# Minibinder variants against HisH

The target is HisH, a subunit of imidazole glycerol phosphate synthase from Pseudomonadota.

Target sequence: MQVSVVDYGSGNLQSVKQALISASSAAGINADINVTDQPDAVAGADAVVLPGVGAFGDCMAGLEGIDGMRPALEEATTTRGRPFLGICVGMQLMAAHGNEGGYCAGLDWIDGGVDALTPDDPGLKIPHMGWNSLEMVENHPLWAGVEHGSAVYFLHSYAFTGSEKRLACTDYGGPVVAAIGYDNKVGLQFHPEKSQAVGQRILANWLNWKP

Starting minibinder: GASERRRLEGQLEDALDEALAILMMQDEEENVELTDLLMQSHFKLQNGLFASEEDIREAIRIAREVTRILEAGRQPTPEQREGYMQALRDILAR

The two are predicted to dock like this:
């Protein structure tokens, strides 16, 4: 099983690679985890991970700055129907657009935008940083053996605000989308590579997923 | 007392936020385990599970030292990193 982690100059690439190696070993899956900036390695992959940290627009610019990478993502995920995982800003890029630092078009896979967090509790800091609950709103293979309300690690100032394809939420001065997805595509706002046993279980579930 | 513990917990939260924001952004391979231990310390803080004020003060010192090093454009030396990690492991085991 060839898993391509897209290197477009952003994301916790080493942490994501190590977490996927650990999850594949724990699941008994023979997976090769490849961090790559090569479109051909992404287009031909058996599964694709899109990480990302920092600003939405910087991440989109990094991704679009690699000739052939956006078509390679579409080839792997839409044409070949291979599993896709977006992490943090990589999830946000699945949206139609982001508004961090100004309007920026996303991958436009899921209707909705990415907007600044506006918690209704003035004592809550931005960014939303730390352990918070994973509240599942849809059944999904990703949640196999994961308890409703399990703690996962968040670090973000912007969130998906669209109403469609929500898989999970958390509470941070009001509801905040924690996961989105449809068909063979899922995105996580939290960092599964930093979420200890719960995150490792979710990554193992994703590696086992046959959408 | 309770008010001193709450004060130290606030200081630790600020120190952890600062160190972890930089460590998560850099994602240097050498710092992966230190980052994980600081995140477990954050979990312990969020759940009120520190065994003593002394452990809270030590976690504050470590987080602030890591931030100072990183803000200077440097990385912890292997000896510094191992010292921080061992102290954090001891705190987490209590």
């Amino acid at each position: 099983m060839q898993v391509s982690v897209v290197d477009y100059g952003s994301g916790n690439l080493q942490s994501v690679k190590q977490a996927l190696i650990s999850a594949s070993s724990a699941a008994g899956i023979n997976a090769d985890i490849n961090v790559t900036d090569q479109p051909d390695a992404v287009a031909g992959a058996d599964a694709v991970v899109l990480p990302g940290v920092g600003a939405f627009g910087d991440c989109m610019a990094g991704l679009e700055g690699i000739d052939g990478m956006r078509p390679a993502l579409e080839e792997a995920t839409t044409t070949r129907g291979r599993p896709f995982l977006g992490i943090c800003v990589g999830m946000q890029l699945m949206a139609a657009h982001g508004n961090e630092g100004g309007y920026c078009a996303g991958l436009d896979w899921i209707d909705g935008g990415v907007d600044a967090l506006t918690p209704d509790d003035p004592g809550l800091k931005i960014p939303h940083m730390g352990w918070n609950s994973l509240e599942m709103v849809e059944n999904h293979p990703l949640w196999a053996g994961v308890e409703h309300g399990s703690a996962v690690y968040f670090l973000h100032s912007y969130a998906f605000t669209g109403s469609e394809k929500r898989l999970a939420c958390t509470d941070y001065g009001g509801p905040v989308v924690a996961a989105i997805g449809y068909d063979n595509k899922v995105g996580l706002q939290f960092h599964p590579e930093k979420s200890q046993a719960v995150g490792q279980r979710i990554l193992a579930n994703w590696l086992n997923w046959k959408p | 007392g309770a008010s001193e513990r709450r004060r130290l917990e606030g200081q630790l939260e600020d120190a952890l936020d600062e160190a972890l924001a930089i460590l998560m952004m850099q994602d240097e391979e050498e710092n992966v385990e230190l980052t994980d231990l600081l995140m477990q310390s954050h979990f312990k803080l969020q759940n009120g599970l520190f065994a003593s004020e002394e452990d809270i003060r030590e976690a504050i010192r470590i987080a602030r030292e890591v931030t100072r090093i990183l803000e200077a454009g440097r990385q912890p030396t292997p000896e510094q990193r191992e010292g921080y990690m061992q102290a954090l492991r001891d705190i987490l085991a209590r």

All structures and binding changes here come from computational predictions, not measurements.

## Phe43Gln

Phe43Gln, in the binder's second helix, is predicted to diminish binding sharply compared with the starting design, our first reference. Glutamine still touches the target's Trp131, but probably makes a poor substitute for an aromatic ring. Elsewhere, binder Asp17 loses its salt bridge to target Lys125, and binder His42 its hydrogen bond to target Tyr153. Phe43 stays.

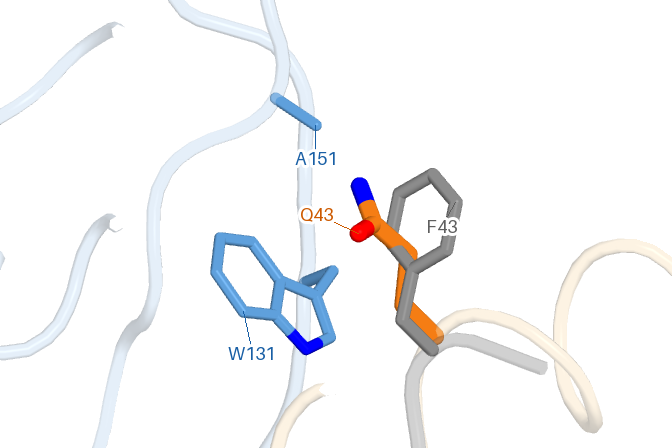
Phe43Gln beside Trp131 and Ala151, with the old side chain gray, the new one orange and target residues blue. Here and below, any dashes link polar atoms that lie close in one sampled model; a bond that most other predictions lack is treated as absent in the text.

## Asp27Asn

In the loop between the first two helices, Asp27Asn is predicted to be very harmful. Aspartate hydrogen-bonds to the target's Ser15 and the backbone of Leu13 and Gln14, whereas asparagine keeps only a contact with Asn12. Binder His42 also loses its bond to Tyr153. Since the side chains are similar in shape, the negative charge likely matters, and Asp27 is retained.

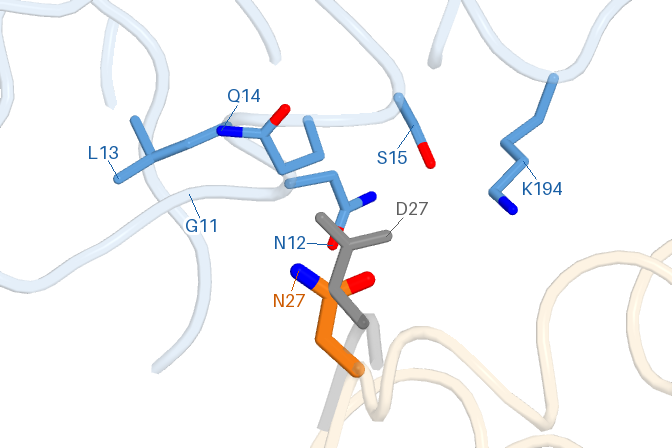
Asp27Asn with the target's Gly11 to Ser15 stretch and Lys194.

## Phe43Tyr

Phe43Tyr is predicted to boost binding and becomes the reference. Tyrosine keeps an aromatic ring against the target's Trp131, but its hydroxyl finds no new partner there, and binder Asp27 loses its backbone bond to target Leu13. The contacts do not explain the gain.

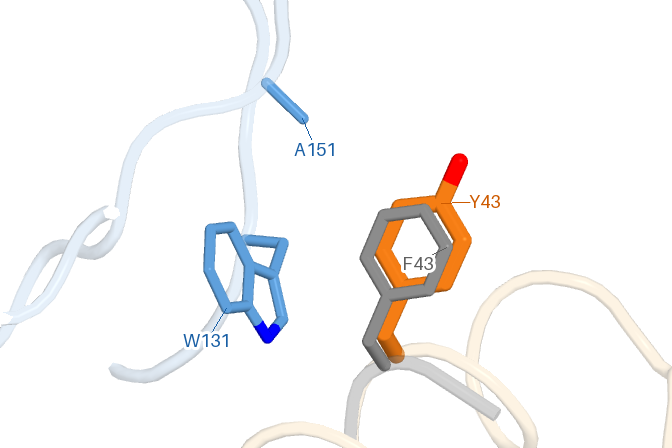
Phe43Tyr next to the target's Trp131 and Ala151.

## Asp27Tyr + Asp36Thr

Together, Asp27Tyr + Asp36Thr are predicted to be strongly harmful, and neither is kept. In the reference, Asp27 touches the target's Asn12, hydrogen-bonds to Ser15 and forms a salt bridge with Lys194. The bulky, neutral tyrosine makes no lasting contact, and binder Met24 comes away from target His191. Position 36, on the second helix, only grazes target Gln196 before and after. That makes position 27 the likelier cause, though this variant cannot separate them.

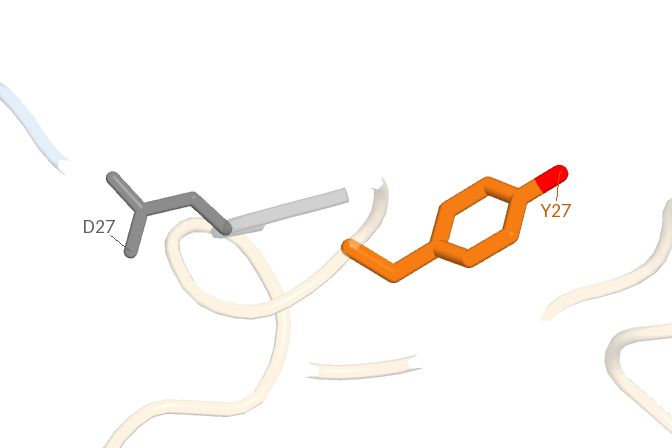
Asp27Tyr, with the old binder overlaid on the new pose and no target residue near enough to draw.

## Gln46Met

Gln46Met, farther along the second helix, is predicted to diminish binding greatly, so Gln46 remains. Glutamine both rests against the target's Trp131 and hydrogen-bonds to its backbone, while methionine offers only the nonpolar contact. The missing bond is a plausible cause, although other contacts shift too: binder His42 loses its bond to target Tyr153, and binder Asp36 gains a salt bridge to target Lys194.

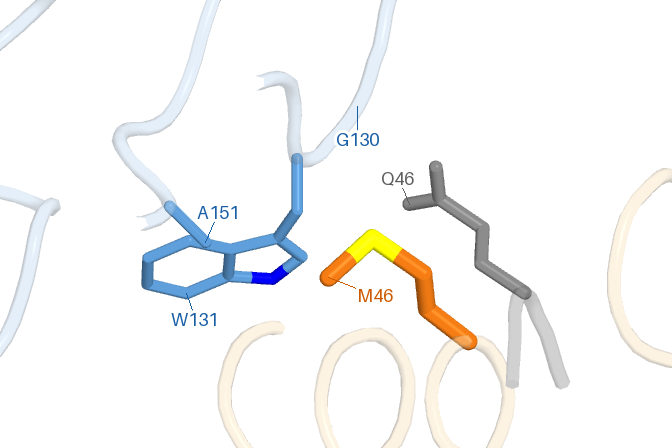
Gln46Met alongside the target's Gly130, Trp131 and Ala151.

## Asp36Ala

Asp36Ala is predicted to be harmless, with no gain to carry forward. Like the reference's aspartate, alanine merely brushes the target's Gln196, which suggests that little depends on this side chain.

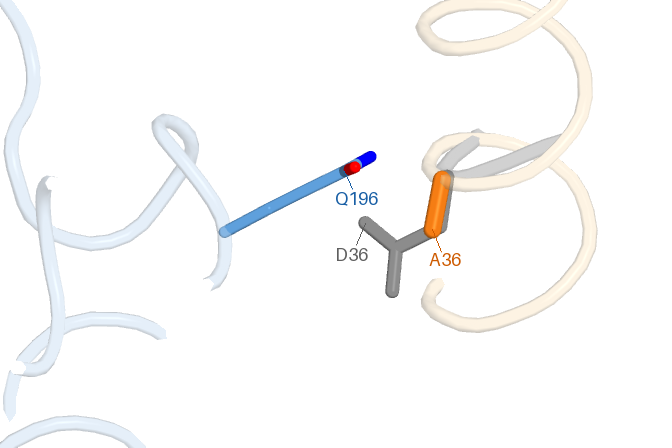
Asp36Ala near the target's Gln196.

## Asp17Ser

On the first helix, Asp17Ser is predicted to leave binding about the same, and the reference stands. Both residues touch the target's Met129. Asp17 has no salt bridge to target Lys125 in this reference, so removing its charge probably costs little.

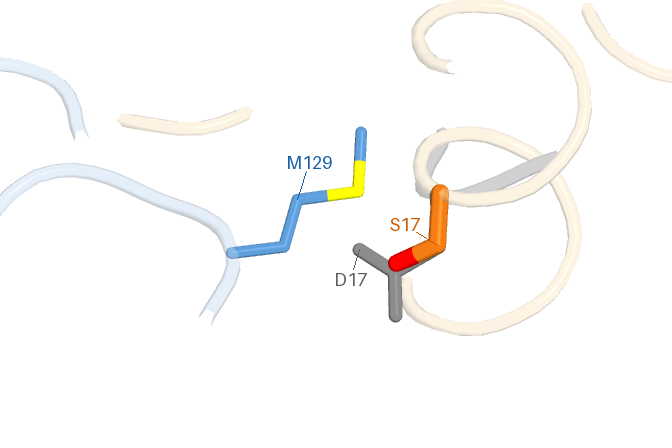
Asp17Ser beside the target's Met129.

## Asp17Arg

At the same position, Asp17Arg is predicted to be helpful, and it joins Tyr43 in the reference. Arginine keeps the contact with target Met129, lies against Lys125 and hydrogen-bonds to the backbone of Pro127. Its reach and its ability to donate hydrogen bonds seem to outweigh the cost of putting a positive charge near a lysine.

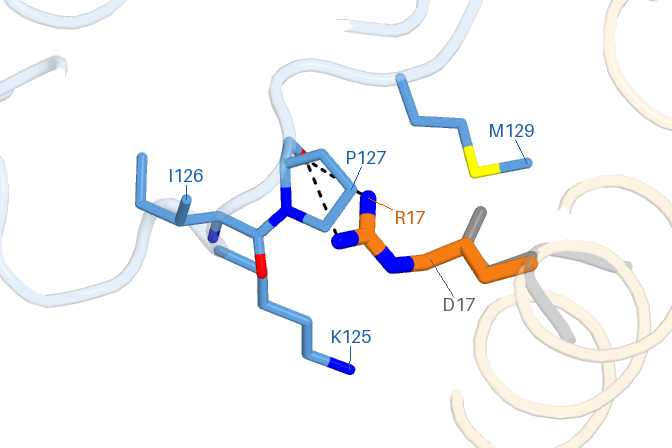
Asp17Arg with the target's Lys125, Ile126, Pro127 and Met129.

## Arg17Ile + Tyr43Met

The pair Arg17Ile + Tyr43Met is predicted to diminish binding substantially and is dropped. Isoleucine still meets the target's Met129 but gives up the Lys125 contact and the Pro127 hydrogen bond. Methionine stays against target Trp131, though without a flat aromatic face. Either mutation, or both, could be responsible.

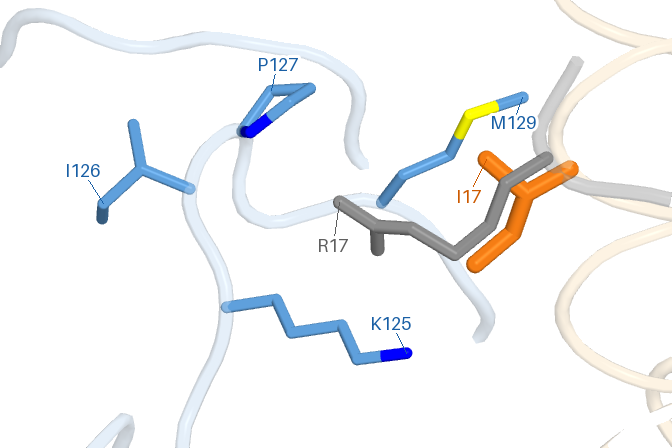
Arg17Ile facing the target's Lys125, Ile126, Pro127 and Met129.

## Leu16Trp + Tyr43Leu

Leu16Trp + Tyr43Leu is predicted to be very harmful, leaving the reference as it is. On the first helix, tryptophan only skims the target's Met129, as Leu16 does. Leu43 still touches target Trp131, so no lost contact accounts for the result. It fits a preference for an aromatic ring at position 43, although the bulk of Trp16 may also contribute.

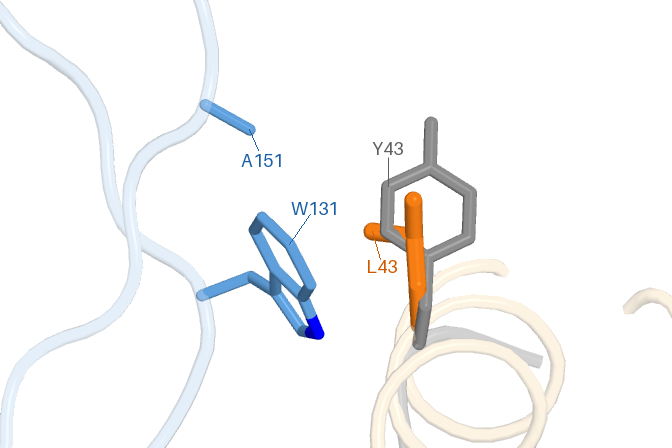
Tyr43Leu beside the target's Trp131 and Ala151.

## Leu20Ile + Val32Ile

Combining Leu20Ile + Val32Ile is predicted to boost binding, and both enter the reference. On the first helix, Leu20's glancing contacts with the target's Met129 and Tyr153 give way to Ile20 sitting against Tyr153. On the second, Ile32 is a carbon larger than valine and reaches target Gln14, where Val32 has no consistent partner.

The rest of the second helix adjusts: Asp36 forms a salt bridge with target Lys194, Gln40 meets target Gln196 and His42 meets target Met129, while Met39 loses some contact with target Trp131. A closer overall fit may explain the gain, but neither mutation can be credited alone.

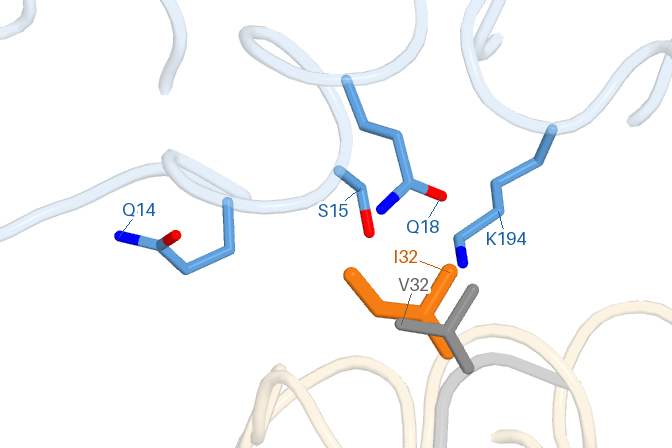
Val32Ile among the target's Gln14, Ser15, Gln18 and Lys194.

## Arg17Gln

Arg17Gln is predicted to be neutral, so Arg17 stays. Glutamine gives up the bond to target Pro127 but hydrogen-bonds to Lys125 and the backbone of Met129, and it removes the positive charge next to Lys125. These changes appear to balance, suggesting that either long polar side chain can serve here.

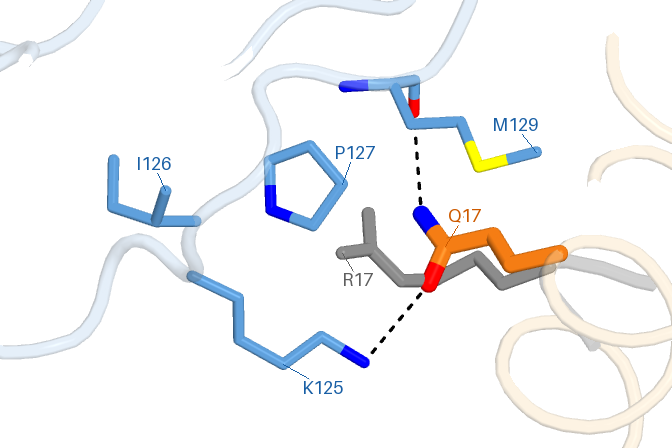
Arg17Gln with the target's Lys125, Ile126, Pro127 and Met129.

## Gln46Val

Gln46Val is predicted to diminish binding and is set aside. The short, branched valine loses both the contact with target Trp131 and the hydrogen bond to its backbone, while binder Ile20 shifts from target Tyr153 to Met129. Methionine lacks the same bond, which strengthens the case that it matters.

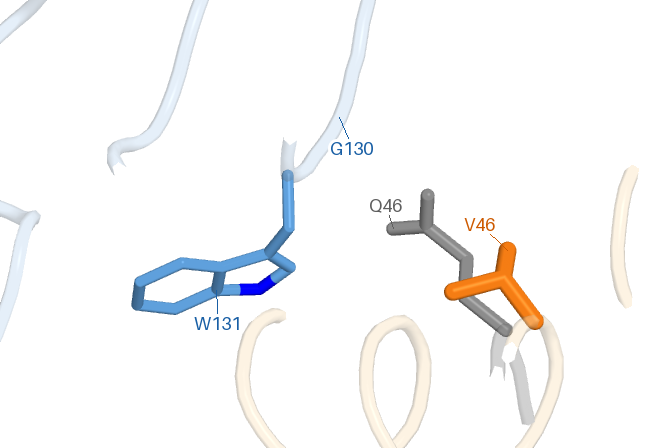
Gln46Val near the target's Gly130 and Trp131.

## Ile32Thr

With Ile32Thr, predicted binding is essentially unchanged, and the reference keeps Ile32. Threonine's hydroxyl turns the contact with target Gln14 into a hydrogen bond. Any benefit may be offset elsewhere, as binder Met25 leaves target Val53 and binder Gln40 leaves target Gln196.

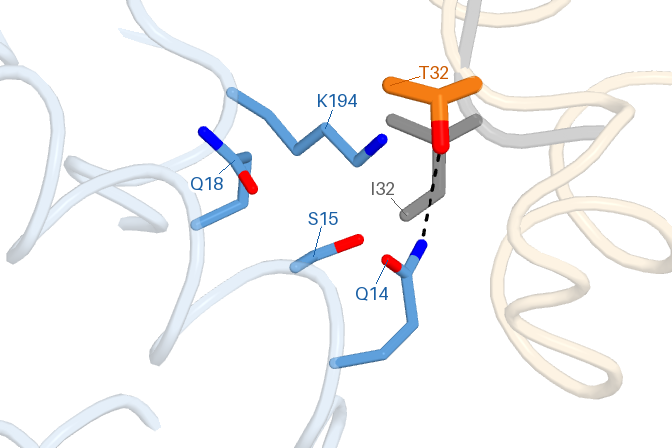
Ile32Thr among the target's Gln14, Ser15, Gln18 and Lys194.

## Glu13Asp + Met39Ile

Glu13Asp + Met39Ile is predicted to be harmless but no improvement, so it is not adopted. On the first helix, Asp13 forms a salt bridge with target Lys125 that Glu13 does not make. Ile39 preserves methionine's backbone hydrogen bond to target Trp131 and its contacts with Tyr153 and Lys194, and also leans on Trp131. Extra contacts do not always mean stronger predicted binding.

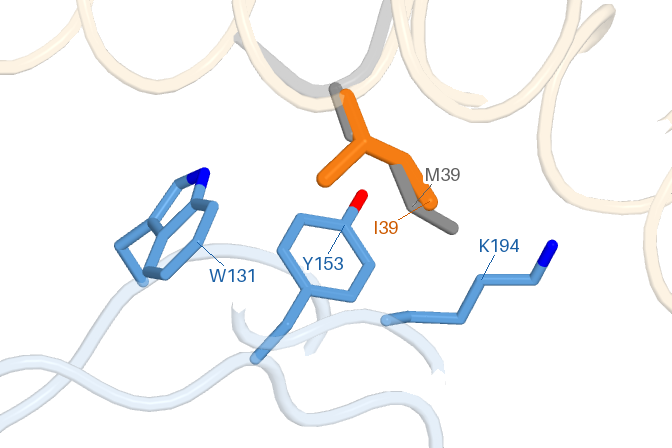
Met39Ile in the paired variant, with the target's Trp131, Tyr153 and Lys194.

## Met39Ile

Alone, Met39Ile is predicted to make little difference, and Met39 remains. Isoleucine makes the same contacts as in the pair, and binder His42 again trades contact with target Met129 for closer contact with Tyr153. Either hydrophobic side chain seems to fit, and the comparison implies that Asp13's salt bridge adds little.

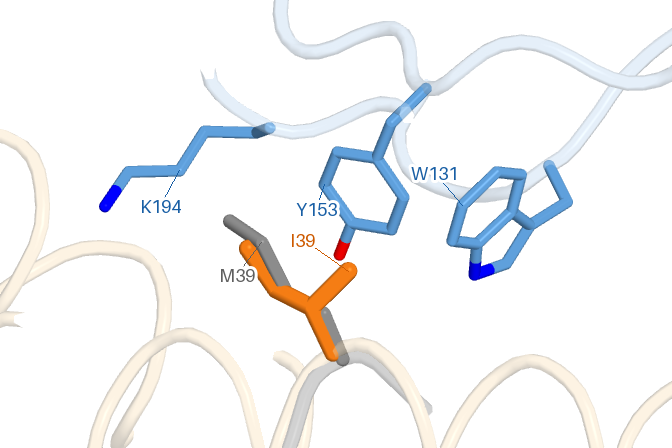
Met39Ile alone, with the target's Trp131, Tyr153 and Lys194.

## Asp17Arg + Leu20Ile + Val32Ile + Phe43Tyr

The best design overall carries Asp17Arg + Leu20Ile + Val32Ile + Phe43Tyr. It is predicted to bind far better than the start, with a confidently modelled interface.

Final sequence: GASERRRLEGQLEDALREAIAILMMQDEEENIELTDLLMQSHYKLQNGLFASEEDIREAIRIAREVTRILEAGRQPTPEQREGYMQALRDILAR

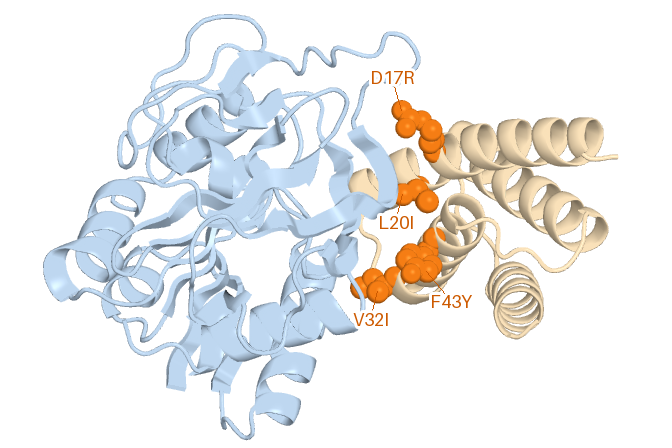
The final complex, with the target pale blue, the binder pale orange and side chains that differ from the start as orange spheres.

## What HisH wants from a binder

The predictions favor anchors at binder positions 27, 43 and 46. Aspartate at 27 suits the target's Asn12 to Ser15 stretch. Target Trp131 is best matched by an aromatic ring at 43, preferably tyrosine, and a glutamine at 46 that bonds to its backbone.

Around these, the predictions favor arginine or glutamine at 17, reaching the target backbone near Pro127 and Met129, and isoleucines together at 20 and 32. There is room for threonine at 32, isoleucine at 39 and, at least in an earlier reference, alanine at 36. The changes to avoid are neutralizing position 27, removing the ring at 43 and putting a nonpolar side chain at 46.